User: The target is FixG C-terminal immunoglobulin-like domain-containing protein, from Bacillota.

Target sequence: MKKKRRRISGTGRTTLSPVDGGKTGKIQPVLQYQKPFSRPGSLTELFLLLKNNTSRRVEGWLTITPPPRWGIEPGKRLMIAIRPGGTIMAEFYLATPDLPGPGPHLLQITVTERNDLLAEAAFDLRAGLLFPVDG

Starting antibody Fv, heavy (HC) and light (LC) chains, each numbered sequentially: VH: QVQLVQSGAEVKKPGSSVKVSCEASGVTFFNSFISWVRQAPGQGLEWMGGIDADNGKTNYAQKFQGRVTITADGLTSTVYMELSRLRSEDTAVYFCARQDYYIPDLDEINIIWGQGTMVTVSA VL: DIQMTQSPSSLSASVGDRVTITCRASQSIFSRLNWYQQKPGKAPSLLIFSASFLNSGVPSRFSGSGSGTDFTLTISSLQPEDFATYYCQQYRNYPWTFGQGTKVEIK

A model of the two together, with the target as the first chain:
Amino acid sequence: MKKKRRRISGTGRTTLSPVDGGKTGKIQPVLQYQKPFSRPGSLTELFLLLKNNTSRRVEGWLTITPPPRWGIEPGKRLMIAIRPGGTIMAEFYLATPDLPGPGPHLLQITVTERNDLLAEAAFDLRAGLLFPVDG
Amino acid sequence: QVQLVQSGAEVKKPGSSVKVSCEASGVTFFNSFISWVRQAPGQGLEWMGGIDADNGKTNYAQKFQGRVTITADGLTSTVYMELSRLRSEDTAVYFCARQDYYIPDLDEINIIWGQGTMVTVSA
Amino acid sequence: DIQMTQSPSSLSASVGDRVTITCRASQSIFSRLNWYQQKPGKAPSLLIFSASFLNSGVPSRFSGSGSGTDFTLTISSLQPEDFATYYCQQYRNYPWTFGQGTKVEIK
């Protein structure tokens, strides 16, 4: 018996959905964060979840492209492996520039396997992740 | 299933060196970081350092800088920790631990530990 | 170096009790925190990663919470196999560091 259920015990994470569904549906991305950026020039931690909706193991590359001049750690391109029906979570930081500008501020991701594009998505970082302008 | 098997217990004299091995069975060290952690009798866990298995880059705790050397052999999927200029305070169980780098798998164990290697330093 | 401070250092509890262990970092580690269980003579075993995610095979009575500097491990109903020492560990900055441990003993 294979146990695939994992208990998520943390609270206070906010989920950010992609802007317009523009990928294959094979790998479903969701972005999460606990705290928005506190001010320009700050950084915050993000969690990118990737669910493999296929019946086969996926081995390939995750590419995370921040908005221009934003910082990202550990890097933009990571090797990944996802079991059939499985989910992985990539932890990374983003840092805004001191003067981020009016936007839009899109975080873009792709998942590729050899020459196949398995996911392509963008997240609008103004949707609650940037500084609390209304609150 | 991934397992880490460490070399056997050692008894050493002060001033000497010890080299402990940690061999992964059944997998490569792809996309992983291997740490060495020690635990003196009755004490807590102390991180000594680690190595990125893909590029060989090491990081050491300052306390051990200059005395510890961590190396990897990709052909045998084995990581080694060598501690020099041993003294009685170095008596401990030494563990290796493998962690997937930056992408925890929600459906798999993300950190695998070796069984530990007892190193006793006495005259 | 980031110091990790656990509280309490030890506690006595009965089967069925709710147990709470806290861990404080000397500076923000965001959510880059693991919780381990260790029984005598054994290697540590991962319970929680990324502050709040249960490792595969870990019973649902274990939970983790927190971000930034303050973190909590909770055992909702203590079982006989849960008598052990618990460690938090940050992986935000090198050197990685552990808390001093919390020993959970039978009352």
């Amino acid at each position: 018996m294979k146990k695939k259920r994992r208990r998520i015990s943390g609270t206070g994470r906010t989920t950010l959905s992609p802007v317009d569904g523009g990928k294959t549906g094979k790998i479903q991305p969701v972005l999460q964060y606990q705290k928005p950026f506190s001010r320009p020039g700050s950084l915050t931690e993000l969690f990118l979840l990737l669910k493999n909706n296929t019946s086969r193991r996926v081995e390939g590359w995750l590419t995370i492209t921040p908005p221009p001049r934003w910082g990202i750690e550990p890097g933009k391109r990571l090797m990944i492996a996802i079991r059939p029906g499985g989910t992985i979570m990539a932890e990374f930081y983003l840092a805004t520039p001191d003067l981020p500008g009016p936007g839009p501020h899109l975080l873009q991701i792709t998942v590729t396997e050899r020459n196949d594009l398995l996911a392509e998505a963008a997240f609008d970082l103004r949707a609650g992740l940037l500084f609390p302008v209304d609150g | 299933q991934v397992q880490l098997v460490q070399s056997g217990a050692e008894v050493k004299k002060p001033g000497s060196s010890v080299k402990v091995s940690c061999e992964a069975s059944g997998v490569t060290f792809f996309n992983s970081f291997i740490s060495w952690v020690r635990q003196a009798p009755g004490q807590g866990l102390e991180w000594m350092g680690g190595i990125d298995a893909d590029n060989g880059k090491t990081n050491y705790a300052q306390k051990f800088q200059g005395r510890v050397t961590i190396t990897a052999d990709g052909l045998t999927s084995t990581v080694y920790m060598e501690l020099s200029r041993l003294r009685s305070e170095d008596t401990a169980v030494y563990f290796c631990a493998r962690q997937d780098y930056y992408i925890p798998d929600l459906d798999e164990i993300n950190i695998i530990w070796g069984q530990g290697t007892m190193v006793t330093v006495s005259a | 170096d980031i110091q990790m401070t656990q509280s309490p250092s030890s506690l006595s509890a009965s089967v069925g009790d709710r147990v709470t262990i806290t861990c404080r970092a000397s500076q923000s580690i965001f959510s880059r925190l693991n919780w381990y269980q260790q029984k005598p003579g054994k290697a540590p075993s991962l319970l929680i990663f990324s502050a709040s995610f249960l490792n595969s095979g870990v019973p649902s009575r274990f939970s983790g919470s927190g971000s930034g500097t303050d973190f909590t491990l909770t055992i909702s109903s203590l079982q006989p196999e849960d008598f052990a020492t618990y460690y938090c560990q940050q992986y935000r900055n090198y050197p990685w560091t552990f808390g001093q441990g919390t020993k959970v003993e039978i009352k």

Model: All structures and effects of sequence changes here are inferred from computer predictions, not measured.

User: What does HC Leu106Ser/LC Phe30His do?

Model: HC Leu106 rests against target Thr87, their backbones hydrogen-bonded, and LC Phe30 covers target Leu43, Glu45 and Tyr93. The design is inferior to the start by the score. No reliable pose emerges. Both swaps remove hydrophobic surface, so either could be responsible.

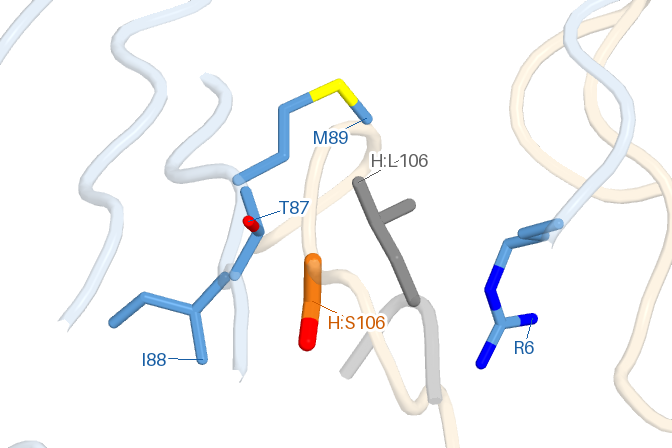
HC Leu106Ser overlaid on the earlier pose near target Thr87 and Met89, with the old side chain gray, the new one orange and target residues blue. These views use one predicted model apiece and draw its polar contacts as dashes; a bond that most other predictions lack is treated as absent in the text.

User: What about HC Asp105Gln/Asn110Asp?

Model: HC Asp105 forms a salt bridge with target Arg83, while HC Asn110 has no lasting contact. The pair is computed to be unfavorable. Its placement is uncertain, and losing the salt bridge is only one possible cause.

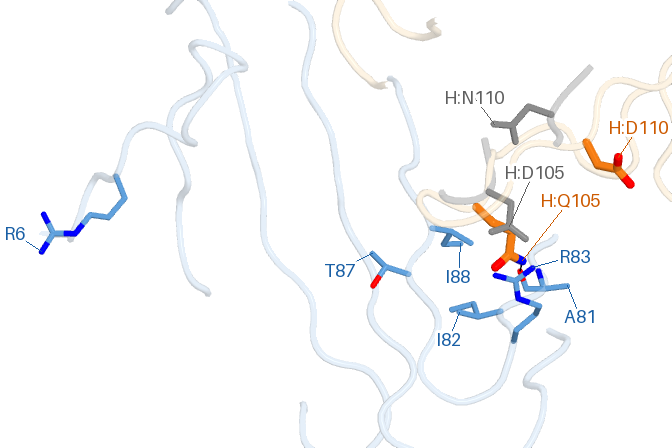
HC Asp105Gln/Asn110Asp with target Arg83, Thr87 and Ile88.

User: And HC Phe30Tyr/Ile109Asp?

Model: Neither old residue touches the target consistently. The design is predicted to bind much more tightly and becomes the best design so far. The new residues make no steady contact either, although the LC Gly66 backbone gains a hydrogen bond to target Gln34. The contacts do not explain so large a gain.

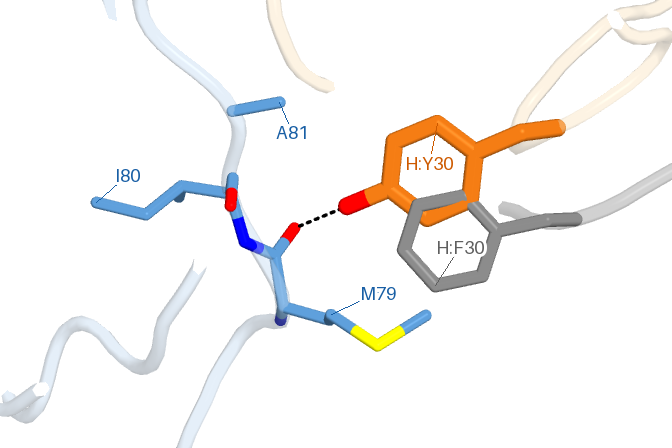
HC Phe30Tyr with target Met79, Ile80 and Ala81.

User: With those carried forward, how does LC Arg32Val fare?

Model: LC Arg32 makes salt bridges to target Glu45 and Glu91, and both stacks against and hydrogen-bonds to target Tyr93. Valine is far inferior by the score. There is no dependable pose, probably because a short, neutral side chain cannot reach or balance the two glutamates.

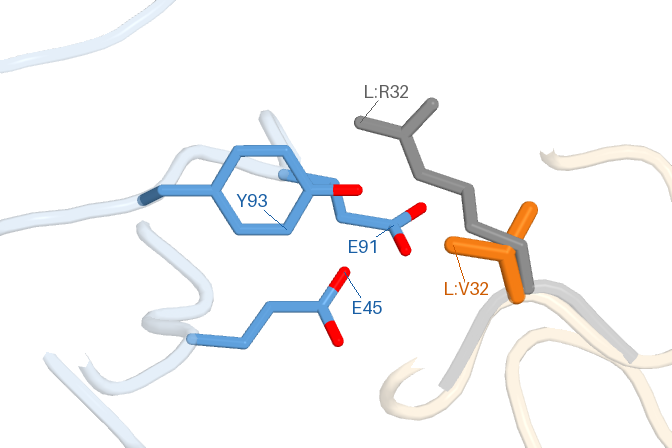
LC Arg32Val overlaid on the earlier pose, with target Glu45, Glu91 and Tyr93.

User: What happens with LC Ser31Lys?

Model: LC Ser31 hydrogen-bonds to target Gln34 and Glu45 and lies against target Phe47. The swap is computed to be strongly unfavorable. The model cannot place this design with confidence. Despite the nearby acid, lysine may be too long for a spot suited to a small hydroxyl side chain.

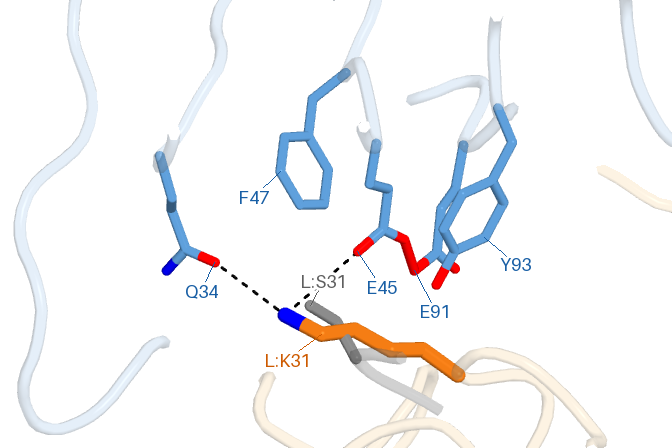
LC Ser31Lys with target Gln34, Glu45 and Phe47.

User: How about LC Arg32Tyr/Tyr91Leu?

Model: LC Arg32 engages target Glu45, Glu91 and Tyr93, and LC Tyr91 hydrogen-bonds to that same Glu91. Predicted binding is much weaker. No convincing pose remains. Target Glu91 loses both a positive partner and a hydrogen-bond donor, a plausible cause, though the two effects cannot be separated.

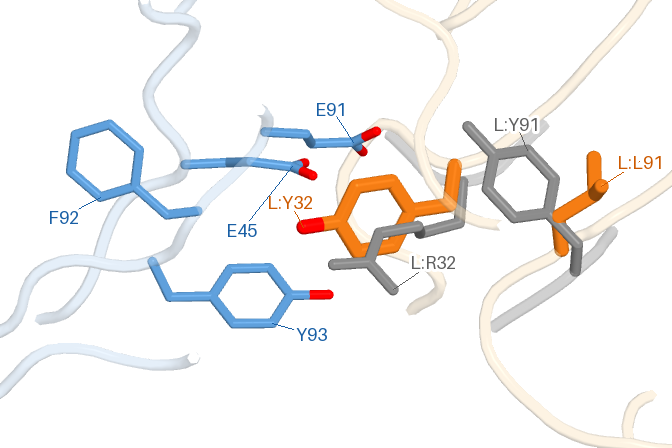
LC Arg32Tyr/Tyr91Leu overlaid on the earlier pose, with target Glu45, Glu91 and Tyr93.

User: And HC Tyr30Phe/LC Arg32Lys?

Model: HC Tyr30 has no steady contact, while LC Arg32 spans the two target glutamates. The design is about level with the best design so far and is not kept. LC Lys32 retains the salt bridge to target Glu91 and the packing on Tyr93, but loses the link to Glu45, and LC Tyr91 lets go of Glu91. Together with the valine and tyrosine designs, this suggests that positive charge matters most at LC position 32.

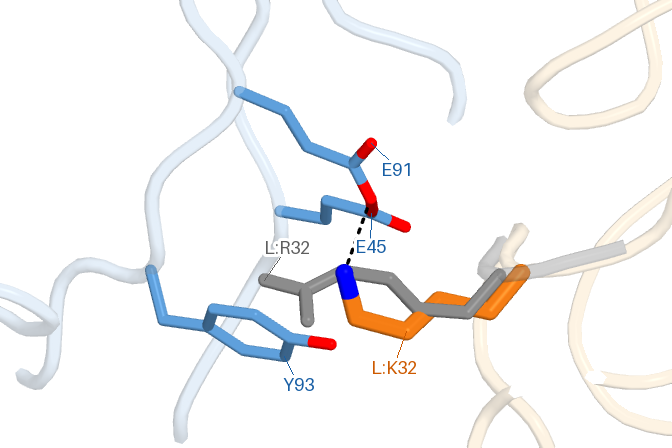
LC Arg32Lys with target Glu45, Glu91 and Tyr93.

User: What does LC Ser52Ala change?

Model: LC Ser52 forms hydrogen bonds with target Arg13. The swap is computed to be roughly neutral, so serine stays. Alanine touches target Thr11 instead. Elsewhere, HC Asn31 and Tyr102 gain contacts while HC Leu106 and LC Phe53 lose some. The serine's bonds appear dispensable or compensated.

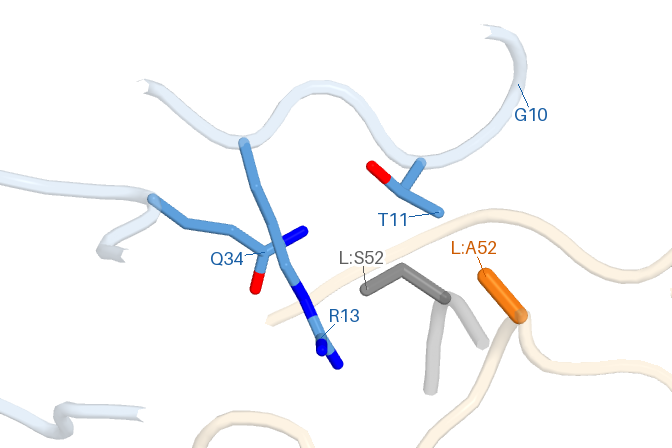
LC Ser52Ala with target Thr11 and Arg13.

User: What about LC Phe49Met/Ser50Thr?

Model: LC Phe49, in the framework, leans on target Met89, and LC Ser50 hydrogen-bonds to target Glu91. Predicted binding hardly changes, and the pair is not adopted. LC Met49 has no steady contact, and LC Gly66 loses its bond to target Gln34. LC Thr50 now nestles against target Phe47 and Met89, perhaps making up for the lost contacts.

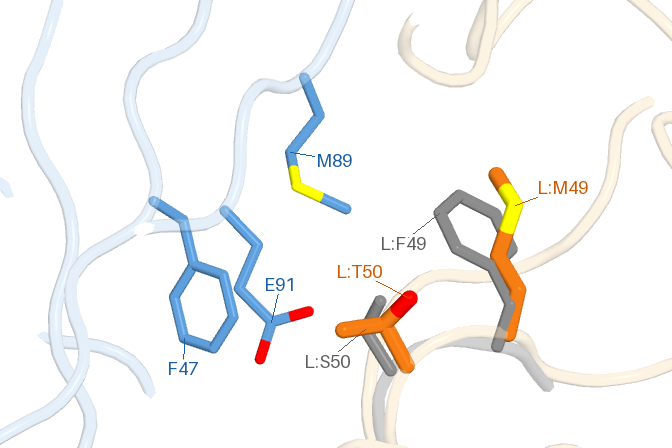
LC Phe49Met/Ser50Thr with target Phe47, Met89 and Glu91.

User: How does HC Tyr30Ile/LC Phe53Tyr do?

Model: HC Tyr30 makes no lasting contact, and LC Phe53 sits against target Arg13, Phe47, Leu49 and Met89. This design is superior by the score and becomes the best design so far. HC Ile30 reaches target Met79 and Ile80, and neighboring HC Asn31 bonds to the Met79 backbone. LC Tyr53 touches target Ile8, Thr11, Arg13 and Met89 and hydrogen-bonds to Arg13 and Gln32. Either the new hydrophobic contact or the added hydroxyl could be helping.

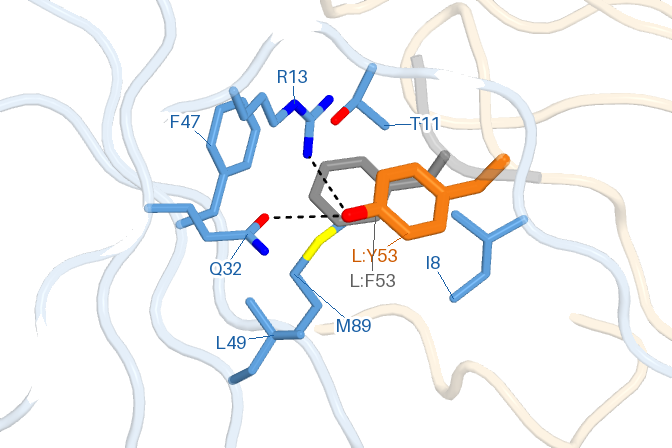
LC Phe53Tyr with target Thr11, Arg13, Gln32 and Met89.

User: On that background, what does HC Asn110Asp/LC Ser52Thr do?

Model: HC Asn110 has no steady contact, and LC Ser52 only grazes target Ser9, Gly10, Thr11 and Arg13. The pair is predicted to bind far more weakly. HC Asp110 makes no lasting contact, and LC Thr52 just brushes target Arg13. The pose moves, costing HC Asn31 its packing on target Met79, and HC Tyr102 and LC Arg32 contacts with target Glu91. Both designs containing HC Asp110 fare poorly, but neither isolates it.

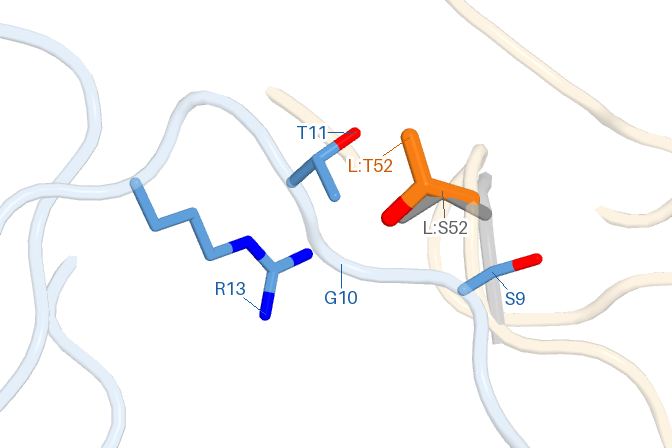
LC Ser52Thr with target Ser9, Gly10, Thr11 and Arg13.

User: And HC Leu106Phe/Asn110Ser?

Model: HC Leu106 contacts target Thr87 through packing and a backbone hydrogen bond, while HC Asn110 has no stable partner. The result is computed to be unfavorable. HC Ser110 likewise has no partner. HC Phe106 keeps the backbone bond and also reaches target Leu49, Ile88 and Met89, and HC Asp107 gains a salt bridge to target Arg83. These added contacts leave the decline unexplained.

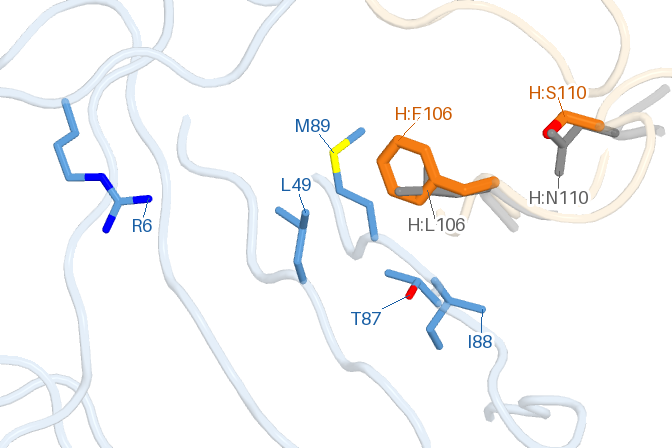
HC Leu106Phe/Asn110Ser with target Leu49, Thr87, Ile88 and Met89.

User: What about LC Tyr53Phe alone?

Model: LC Tyr53 hydrogen-bonds to target Arg13 and Gln32 and touches Ile8, Thr11 and Met89. The reversal is inferior by the score. The ring returns to target Phe47 and Leu49, the pose shifts, and HC Ile30 and Asn31 lose their contacts with target Met79. Since only a hydroxyl is removed, its bonds probably help position the whole antibody.

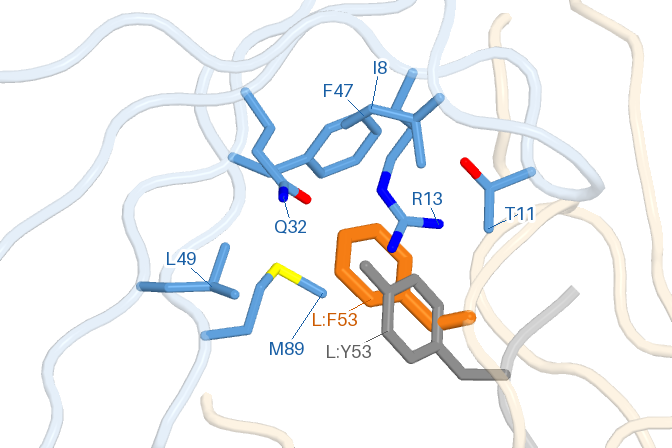
LC Tyr53Phe with target Arg13, Gln32, Phe47 and Leu49.

User: How does LC Phe30Glu fare?

Model: LC Phe30 lies across target Leu43, Glu45 and Tyr93. With glutamate, predicted binding is much weaker. No trustworthy pose is found. The swap removes a hydrophobic ring and likely puts a negative charge beside target Glu45. The earlier design with histidine here also fits a preference for a nonpolar side chain.

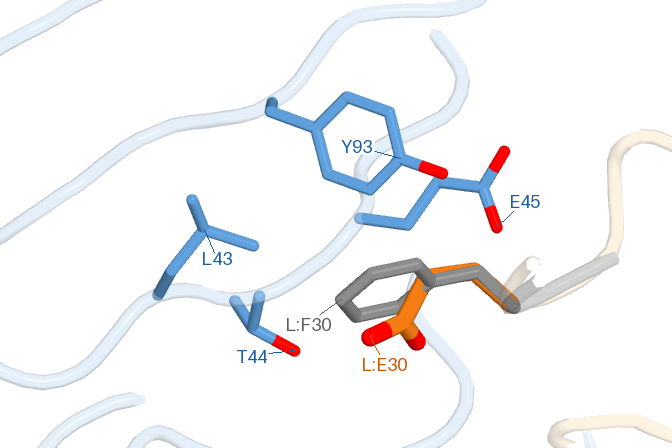
LC Phe30Glu with target Leu43, Glu45 and Tyr93.

User: What does HC Pro104Lys do?

Model: HC Pro104 rests on target Met89 and Glu91, with a backbone-to-backbone hydrogen bond to Met89. Lysine is computed to be highly favorable, making this the best design so far. It keeps those contacts and adds a salt bridge to target Glu91, the likely source of the gain. Nearby, HC Tyr102 takes over target Leu78 from HC Ile103, which now touches target Ile80.

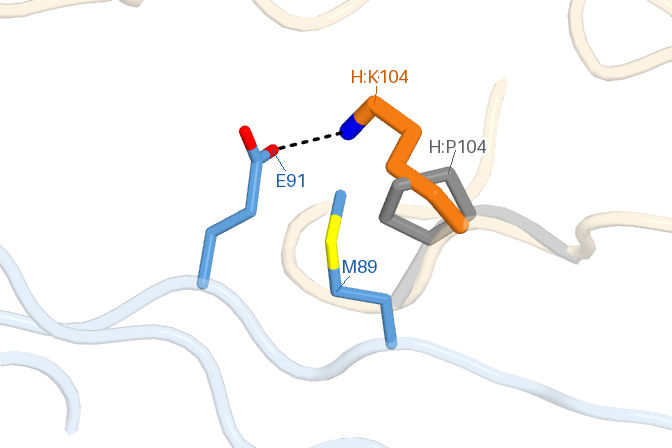
HC Pro104Lys with target Met89 and Glu91.

User: Which design is best overall?

Model: That one, which carries HC Phe30Ile/Pro104Lys/Ile109Asp and LC Phe53Tyr. It has a confidently modelled interface and is predicted to bind much more tightly than the start.

Final sequence: VH: QVQLVQSGAEVKKPGSSVKVSCEASGVTFINSFISWVRQAPGQGLEWMGGIDADNGKTNYAQKFQGRVTITADGLTSTVYMELSRLRSEDTAVYFCARQDYYIKDLDEDNIIWGQGTMVTVSA VL: DIQMTQSPSSLSASVGDRVTITCRASQSIFSRLNWYQQKPGKAPSLLIFSASYLNSGVPSRFSGSGSGTDFTLTISSLQPEDFATYYCQQYRNYPWTFGQGTKVEIK

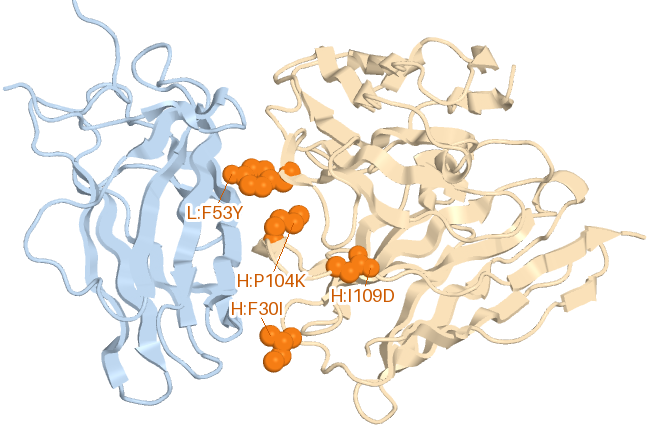
The whole final complex, with the target pale blue, the binder pale orange and side chains that differ from the start as orange spheres.

User: What does this target want from a binder?

Model: The predictions favor positive charge around target Glu91, supplied by HC Lys104 and LC Arg32, with the arginine also reaching target Glu45. LC Ser50 and Tyr91 add hydrogen bonds to target Glu91.

They also favor a heavy-chain CDR3 that follows the target's strand, with HC Tyr102, Lys104 and Leu106 bonding backbone to backbone with target Glu91, Met89 and Thr87. Hydrophobic HC Ile103 covers target Ile80, Ile88 and Ala90, and HC Ile30 meets target Met79. On the light chain, the preferences are a nonpolar ring at position 30, a small polar residue at 31, and tyrosine at 53 for its bond to target Gln32. HC Asp109 comes from a strongly favorable pair, but its role is unresolved.

The predictions argue against a neutral residue at LC 32, a long side chain at LC 31 and an acid at LC 30. Changes at HC 106 and 110 appear only in unfavorable pairs, so they call for caution, even when they add contacts.